Mutations at the interface between a nanobody and eIF2B subunit alpha

The nanobody covers a surface where helices flank an exposed loop near the C-terminus of Caenorhabditis elegans translation initiation factor eIF2B subunit alpha. Nonpolar side chains and open backbone form the middle of this patch, and lysines and glutamates lie around it. Nothing described here has been made or assayed, and both the structures and the effects on binding are computed.

Target sequence: MVQESIISSFRGKLENDPSKSTSLATVETLLEVLDRSRATTVAEFQNELNQVVAALEKTDYSSTSIRSAADLFTRFTSLAPAALLDQEDFSQVLDLYRQRARSFIKNVRGSRAKISKCARLFFTHHMNILTHSYSKVVLETILDAHKSGYHLHVWVTESQPDASGKLVFEELKKNGVPTTLVLDSCVGYVMERIQAVLVGAEGVMETGGIINKIGTVNVCIIAKSRHVPVYVCAETIKFVREFPLNQADIPQEFKYRTSVIERNNLELEHPDVDYTAPEFLTLIITDVGAMKPEAVGEELIKMYI

Starting nanobody sequence: QVQLQESGGGLVQAGGSLRLSCTTSGFTFSHYAMSWFRQAPGEEREFVGAISWYGDSTDYADSVKGRFTISRDNAKNTFYLQMNSLKTEDTAVYYCAADQRFYPGYFLDSTEYDYWGQGTQVTVSS

This is the structural model for those sequences.
């Protein structure tokens, strides 16, 4: 009953805003649980959170992203005041947790602005940028640079099969950004004109590689072959403790829609995402600064302390 | 053991110039972005400027843009701050700092950087 209401709220957050990350929806949902909590001990509260997280993981959304976001939420909200528990009413402990959780989520919501300002430091004033798929943070980054006086020309792939690149194209044109829509197969054809590739990520792996919309690995391989830098814009809440080595290591739940899995229709091989190894990436531009892919693992460790 | 050592501070008249150096050891210098901070008496430490791993990107505080220039020499493991057109407001202890991240000015407080130097005093007289 309570878990069904929480799961419905979680789904609603993602369905009402298709650009909202699974990670952000997870921590917003956990704040709702914390706000309603009547736990009287730390153990009771942790059990309450664990049950909600387990229920969220049974949805069709990324279980890796849900678990990683939940772990980060818990560590940020509950670690610092443990020494005070013996001396305080537990309702005061919960109020402190609520205060810290709201601060944490405020910082997460502000992450896109920080990323946009950081990314601008790597742009030139006359720049051809190639982007693939729809990423809210990439879109905000491009618009921020445009508003700041950068003379960009943005090349947008169609991003088939969902054609989300057409949405990016229309939004950029609406805002007066010079933009060209290209076929996904044209990436090699246009790369000679490109000064930087700018993409988002569904997840940033501990090795510094990314999971993102299908076609991303192709863009990045071609960019590397032409010595074009690849910048990934990603909030640190999308960092996950995973070590995929190849495309086979991606869980089937991430690769395929439920209908494909249920029909066991392996002949089609239409995954929704791919894996791009860190060797094909230049920088990960985050709300805690720009870093080389190999620095992601150390940053993840800092986040989980 | 990681060491960052600033040098080149001193007394200078307003309108003058100084060049600070930060010599580093104990880490792979090219893996780190480098930043200058300064702290006037009774004030919080403030960002001055930062430079990316190979010097291809820089950021400066608005208060020093056009007057200060940062550079690095990865072959010598050394990071520089050229200060021109100095003002009395530039009087402070200047620190170099290192972090694998490049995004120093408005994101991180001073406690989040991996390594710090001991500081060098710059005094600008009127």
């Amino acid at each position: 009953m309570v878990q069904e209401s929480i799961i419905s709220s979680f789904r609603g957050k993602l369905e009402n805003d298709p650009s909202k990350s699974t990670s952000l929806a997870t921590v917003e949902t956990l704040l709702e649980v914390l706000d309603r909590s009547r736990a009287t001990t730390v153990a009771e509260f942790q059990n309450e959170l664990n049950q909600v997280v387990a229920a969220l993981e049974k949805t069709d959304y990324s279980s890796t992203s849900i678990r990683s976001a939940a772990d980060l939420f818990t560590r940020f909200t509950s670690l610092a005041p443990a020494a005070l528990l013996d001396q305080e009413d537990f309702s005061q402990v919960l109020d402190l947790y609520r205060q810290r959780a709201r601060s944490f989520i405020k910082n997460v919501r502000g992450s896109r602005a920080k990323i946009s300002k950081c990314a601008r430091l790597f742009f030139t004033h006359h720049m051809n940028i190639l982007t693939h798929s729809y990423s809210k943070v990439v879109l905000e980054t491009i618009l921020d640079a445009h508003k700041s006086g950068y003379h960009l020309h943005v090349w947008v792939t169609e991003s088939q099969p969902d054609a989300s690149g057409k949405l990016v194209f229309e939004e950029l044109k609406k805002n007066g950004v010079p933009t060209t829509l290209v076929l996904d197969s044209c990436v090699g054809y246009v790369m000679e004109r490109i000064q930087a590739v700018l993409v988002g990520a569904e997840g940033v792996m501990e090795t510094g590689g990314i999971i993102n919309k299908i076609g991303t690995v192709n863009v990045c391989i071609i960019a590397k072959s032409r010595h074009v830098p690849v910048y990934v814009c990603a909030e640190t809440i999308k960092f996950v403790r995973e070590f995929p080595l190849n495309q086979a290591d991606i869980p089937q739940e991430f690769k395929y829609r439920t209908s494909v899995i249920e029909r066991n229709n392996l002949e089609l091989e239409h995954p929704d995402v791919d894996y791009t190894a860190p060797e094909f990436l230049t920088l990960i531009i985050t709300d805690v600064g720009a870093m080389k892919p190999e620095a992601v693992g150390e940053e993840l460790i800092k986040m989980y302390i | 053991q990681v060491q960052l050592q600033e040098s080149g501070g001193g007394l200078v008249q307003a309108g003058g110039s100084l060049r600070l150096s930060c010599t580093t050891s104990g880490f792979t210098f090219s893996h780190y972005a480098m930043s200058w901070f300064r702290q006037a008496p009774g004030e919080e430490r403030e960002f001055v400027g930062a430079i990316s791993w190979y010097g291809d990107s820089t950021d400066y505080a608005d208060s020093v843009k056009g007057r200060f220039t940062i550079s690095r020499d990865n072959a010598k493991n050394t990071f520089y701050l050229q200060m021109n057109s100095l003002k009395t407001e530039d009087t402070a202890v200047y620190y170099c700092a290192a972090d694998q991240r490049f995004y120093p000015g408005y994101f991180l407080d001073s406690t989040e950087y991996d390594y710090w130097g001991q500081g060098t005093q710059v005094t600008v007289s009127s």

Residues are numbered sequentially along each chain, not by an antibody scheme. In the starting model, binder Trp53 and Phe102 lie against target Phe122 and the loop around Ala290, while other CDR residues reach the charged border. Each candidate is built from the incumbent, the best design so far, and is compared with it.

The first candidate combines S30T in CDR1 with W53Y in CDR2 and ranks far worse than the starting design. Binder Ser30 only grazes target Lys292, whereas Trp53 rests against target Phe122, Leu283, Ala290, Met291 and Lys292. The mutated nanobody cannot be placed reliably. A tyrosine ring may be too small to cover what the indole covers, but its effect cannot be separated from that of the threonine. Neither mutation is kept.

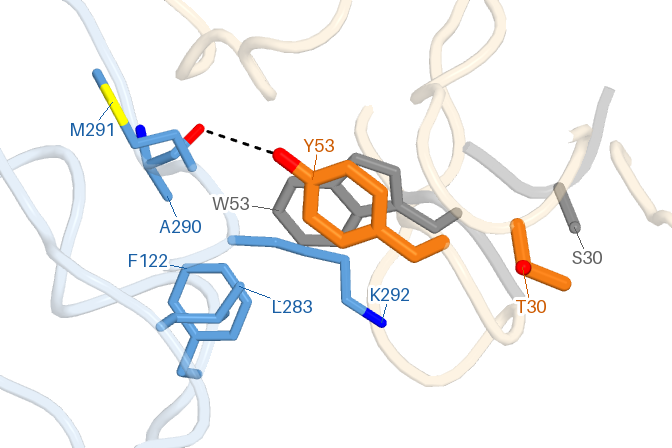
Close-up of W53Y and S30T with target Phe122, Leu283, Ala290, Met291 and Lys292, showing old side chains in gray, new ones in orange and target residues in blue. Only one of the repeated predictions is pictured each time, with dashes for its possible hydrogen bonds; the discussion ignores those that don't recur across predictions.

Pairing S30T with F102M in CDR3 makes the modelled interaction much weaker. In the incumbent, Phe102 sits on target Leu121 and Phe122, and its backbone forms a hydrogen bond with that of target Ala290. No dependable arrangement emerges for the candidate. Flexible methionine may support this backbone pairing less well than a flat ring does, although S30T again prevents a clean attribution. The pair is dropped.

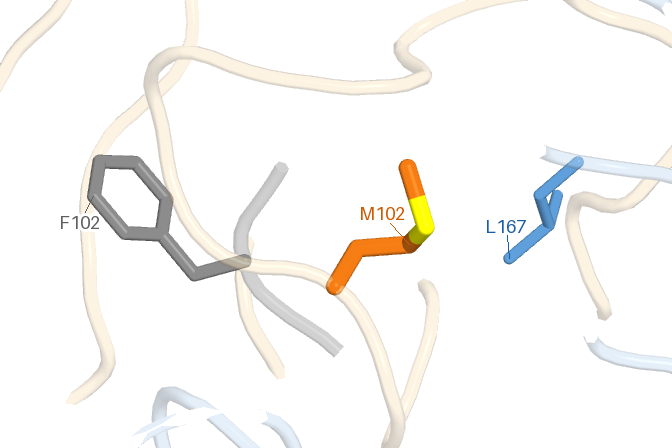
F102M with target Leu167, the old binder overlaid on the new pose.

S30W on its own ranks far worse, so serine stays. The mutation puts the largest side chain where a small one just reaches target Lys292, and the position of the nanobody becomes uncertain. CDR1 may lack room for an indole here, but the faint original contact does not account for so large a loss.

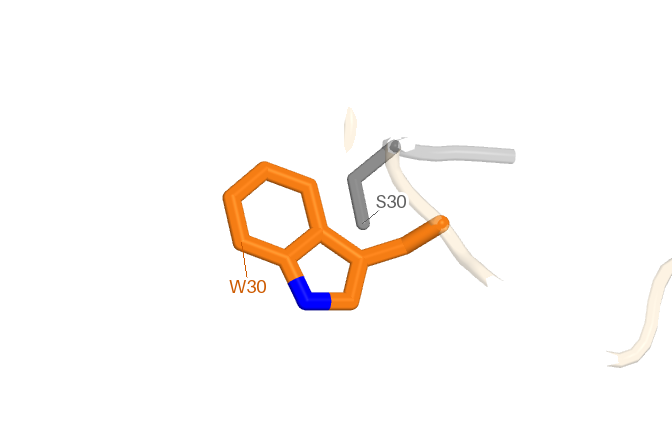
The S30W site, with the old binder overlaid on the new pose.

With Y106M in CDR3, the modelled interaction weakens sharply. Binder Tyr106 hydrogen-bonds to the backbone of target Lys114 and leans on Lys117, while the methionine variant has no trustworthy placement from which to read contacts. A side chain with neither a hydroxyl nor a charge may be a poor partner for this lysine-bearing helix. The starting design remains the incumbent.

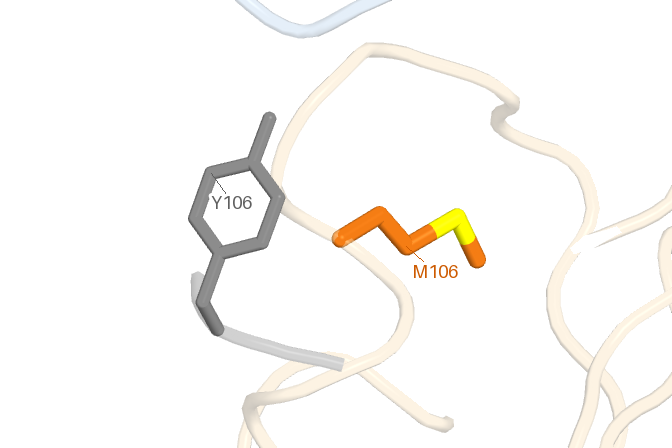
The Y106M site, with the old binder superimposed on the new pose.

At the same position, Y106E ranks better and becomes the incumbent. Glutamate gives up the hydrogen bond to the backbone of target Lys114 and only brushes Lys117, so direct contacts do not explain the gain. A plausible reason is longer-range attraction between its negative charge and these lysines. That reading also fits the result with neutral methionine, and the comparison shows that the tyrosine hydrogen bond is dispensable in the model.

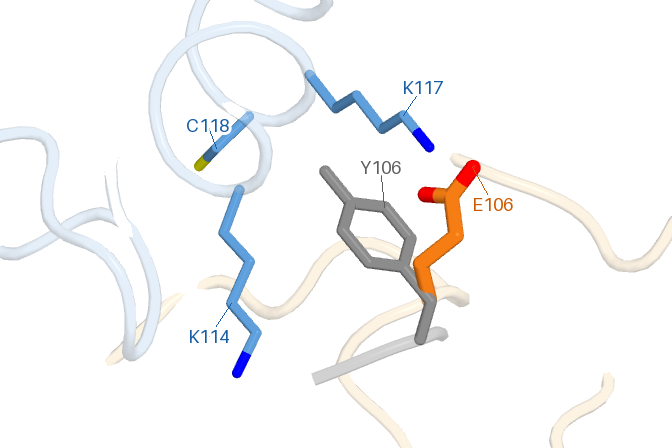
Y106E beside target Lys114, Lys117 and Cys118.

The candidate carrying D59S in CDR2 ranks far worse and is set aside. Binder Asp59 lies against target Leu121, and with serine the complex is no longer predicted with confidence. The shorter side chain may lose that contact, or the carboxylate may matter for the shape of CDR2 or for the charge facing the target.

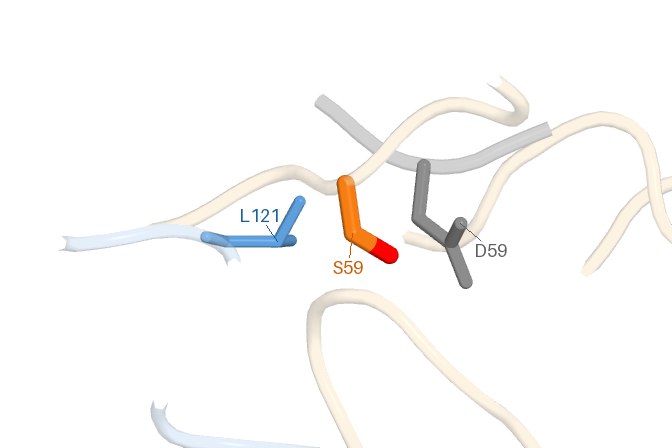
D59S beside target Leu121.

The modelled interaction gets stronger with F107W in CDR3. In the incumbent, Phe107 contacts target Lys114, Cys118 and Gly289. Tryptophan keeps these partners and extends to Asp287 and Val288, so the larger ring appears to bridge the target helix and loop more fully. Nearby, binder Arg101 gains a hydrogen bond to the backbone of target Val288, and binder Tyr103 settles against target Gly289. F107W is carried forward together with Y106E.

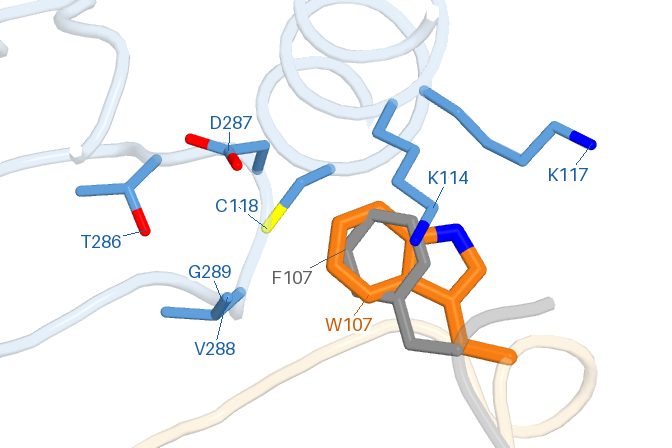
F107W among target Lys114, Lys117, Cys118 and the loop from Thr286 to Gly289.

Introducing Y54W in CDR2 along with R101L in CDR3 gives a candidate that ranks far worse. Binder Tyr54 hydrogen-bonds to target Lys292. Binder Arg101 lies along target Val288, Met291 and Glu299, bonding to the Val288 backbone and forming a salt bridge with Glu299. The candidate has no reliable binding geometry. Tryptophan lacks the tyrosine hydroxyl and leucine cannot make the polar contacts of arginine, so either could contribute. Both are discarded.

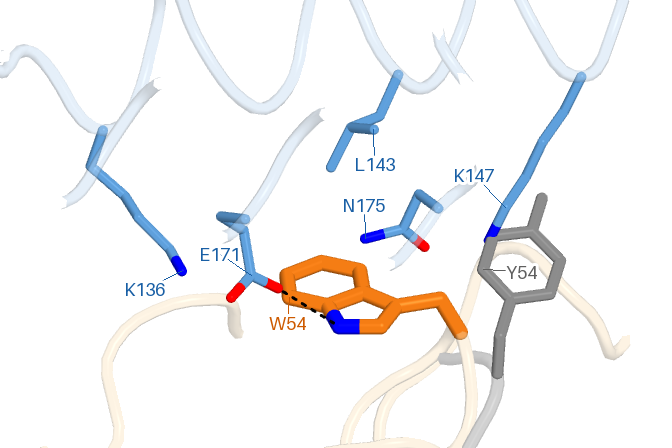
Y54W with target Lys136, Leu143, Lys147, Glu171 and Asn175, the old binder overlaid on the new pose.

S30Q in CDR1 and Q100K in CDR3 together weaken the modelled interaction greatly. In the incumbent, the backbone of Ser30 hydrogen-bonds to target Lys292, and Gln100 touches target Ala295 while hydrogen-bonding to Glu298. Lysine would seem to suit that glutamate, yet the new complex is too uncertain to interpret. A bulkier residue at position 30 could be the cause, as S30W suggests, but this pair does not isolate it. The incumbent is unchanged.

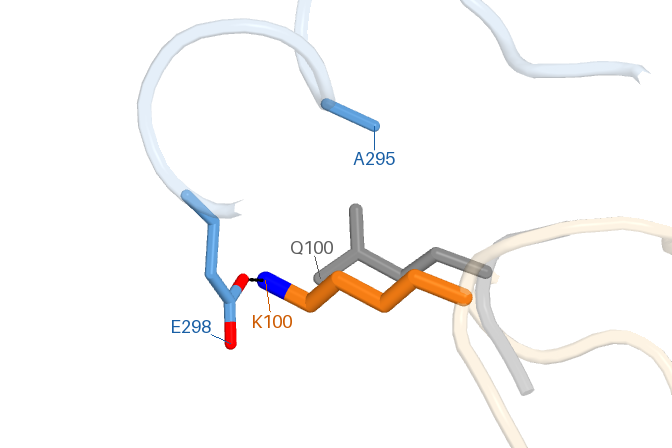
Q100K beside target Ala295 and Glu298.

D59V ranks far worse than the incumbent. A nonpolar side chain might be expected to suit target Leu121, the neighbour of binder Asp59, but the valine variant finds no convincing position on the target. Since both serine and valine fare badly, the charge or particular shape of aspartate probably contributes something that the Leu121 contact does not reveal. Asp59 is retained.

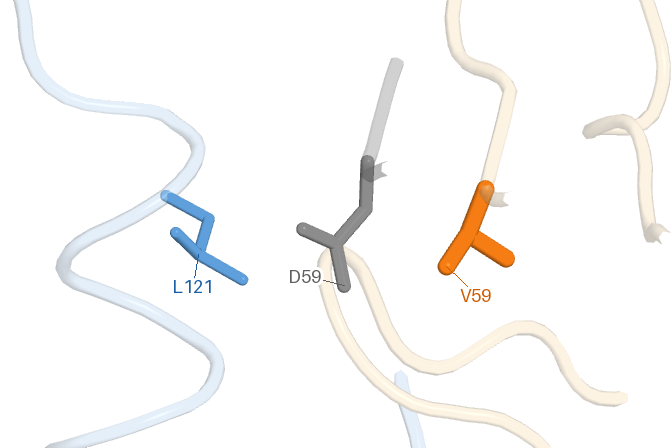
D59V beside target Leu121.

R101I probably ranks worse, although this outcome is not certain. Isoleucine still lies against target Met291 and Glu299 and reaches Gly289, but it forfeits the salt bridge with Glu299 and the contacts with Val288, including the backbone hydrogen bond. Binder Tyr54 also loses its bond to target Lys292, and binder Tyr103 leaves target Gly289. Nonpolar packing seems an incomplete substitute for the guanidinium group, and arginine stays.

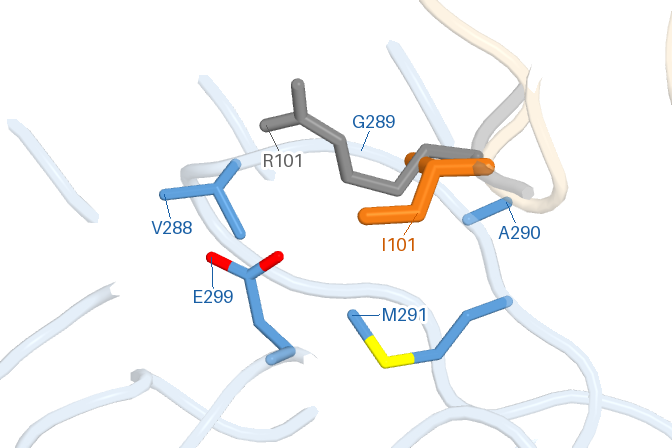
R101I with target Val288, Gly289, Ala290, Met291 and Glu299.

Combining H31D in CDR1 with Q100R in CDR3 strengthens the modelled interaction. Binder His31 scarcely meets target Lys292, whereas Asp31 forms a salt bridge with it, despite lying close to the like charge of target Glu294. Binder Arg100 keeps the contact with target Ala295 and turns the hydrogen bond with Glu298 into a salt bridge. Each mutation supplies a complementary charge, and their shares of the gain are unresolved. Both pass into the new incumbent.

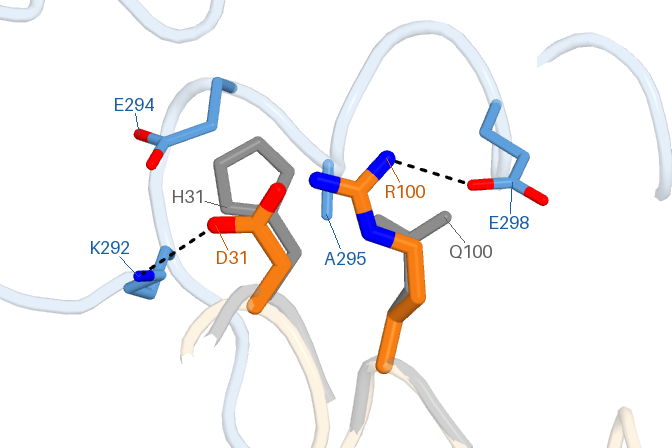
Q100R and H31D with target Lys292, Glu294, Ala295 and Glu298.

D114I in CDR3 leaves the ranking about the same. The salt bridge between binder Asp114 and target Lys302 gives way to a glancing contact from isoleucine. Binder Arg101 now sits near the like charge of Lys302, and binder Pro104 loses touch with target Lys117. These changes cost little overall, perhaps because an exposed ion pair gains little over contact with water. The incumbent keeps Asp114.

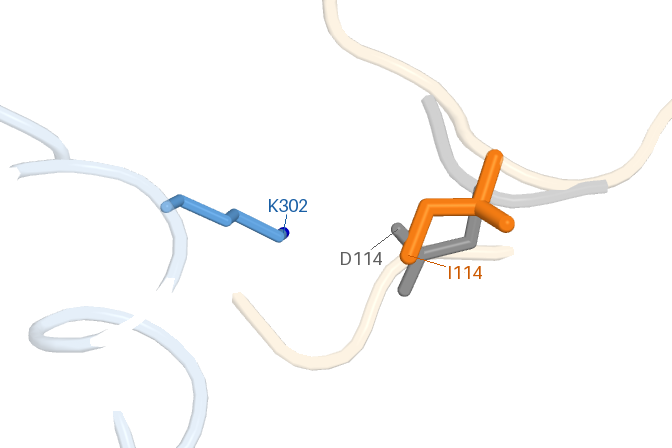
D114I beside target Lys302.

With R100N, the modelled interaction becomes far weaker. Asparagine still touches target Ala295, but it offers Glu298 a neutral hydrogen bond in place of a salt bridge. Elsewhere, binder Asp31 loses its salt bridge with target Lys292 and its proximity to Glu294, binder Ser57 comes off target Phe122, and binder Arg101 approaches the positive charge of target Lys302. A new salt bridge from binder Asp99 to Lys302 and a contact from binder Tyr103 to target Val288 do not compensate. The reach and charge of arginine appear to help seat the wider interface, and it is kept.

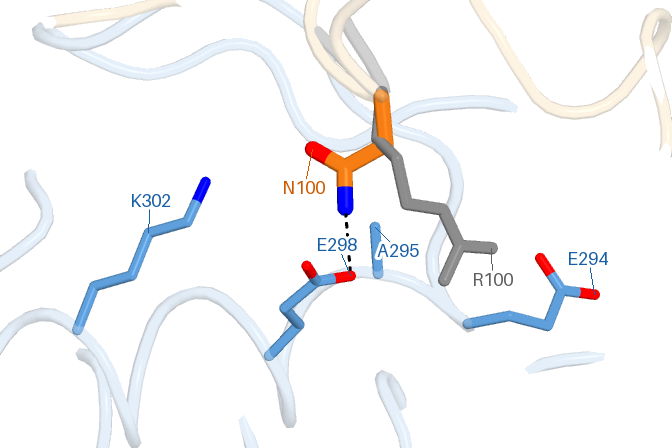
R100N with target Glu294, Ala295, Glu298 and Lys302.

The candidate joining W53Y with R100Q ranks far worse and is not adopted. It removes both the indole that spans target Phe122, Leu283 and Ala290 to Lys292 and the charge that pairs with target Glu298. Its placement is too doubtful to define new contacts. The result agrees with the earlier losses involving these positions, but it does not show how much each mutation costs.

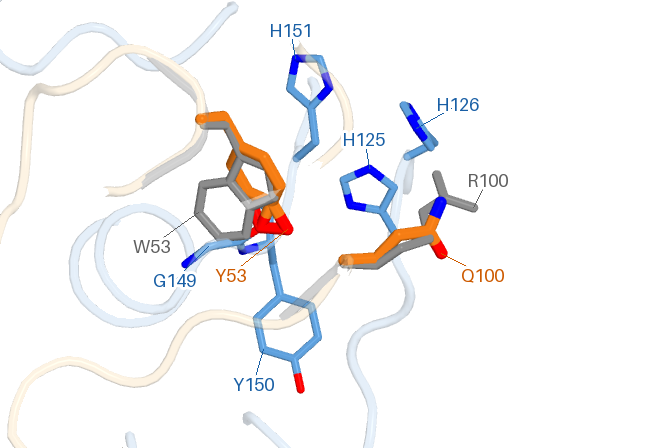
W53Y and R100Q with target His125, His126, Gly149, Tyr150 and His151, the old binder overlaid on the new pose.

The best design of the series carries H31D, Q100R, Y106E and F107W. It ranks far better than the starting nanobody, and its interface is predicted with confidence. In this model binder Glu106 lies against target Lys117 and forms a salt bridge with it, which supports the electrostatic reading of Y106E.

Final nanobody sequence: QVQLQESGGGLVQAGGSLRLSCTTSGFTFSDYAMSWFRQAPGEEREFVGAISWYGDSTDYADSVKGRFTISRDNAKNTFYLQMNSLKTEDTAVYYCAADRRFYPGEWLDSTEYDYWGQGTQVTVSS

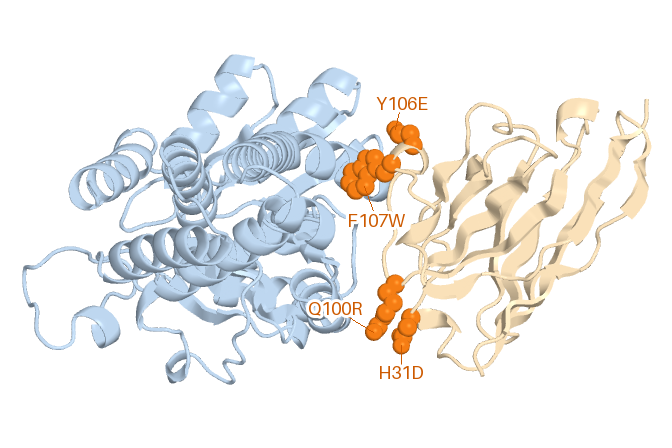
The whole final complex, with the target in pale blue, the binder in pale orange and the side chains that differ from the start as orange spheres.

Against this target, the predictions favor large aromatic side chains over the middle of the site. Binder Trp53 and Phe102 cover the region around target Phe122 and Ala290, and tryptophan at binder position 107 spans the helix and loop better than phenylalanine. The evidence for positions 53 and 102 is less direct, because they change only alongside other mutations.

Around the border, the predictions favor matched charges: acidic binder residues at 31 and 106 facing target Lys292 and Lys117, and arginines at 100 and probably 101 facing target Glu298 and Glu299. They also favor retaining binder Ser30 and Asp59, and the best model preserves the hydrogen bonds from binder Tyr54 and Ser57. Binder position 114 tolerates the loss of its salt bridge. The changes to avoid are bulk at 30, serine or valine at 59, a short neutral side chain at 100, methionine at 106 and, less certainly, an aliphatic residue at 101 or less aromatic surface at 53 and 102.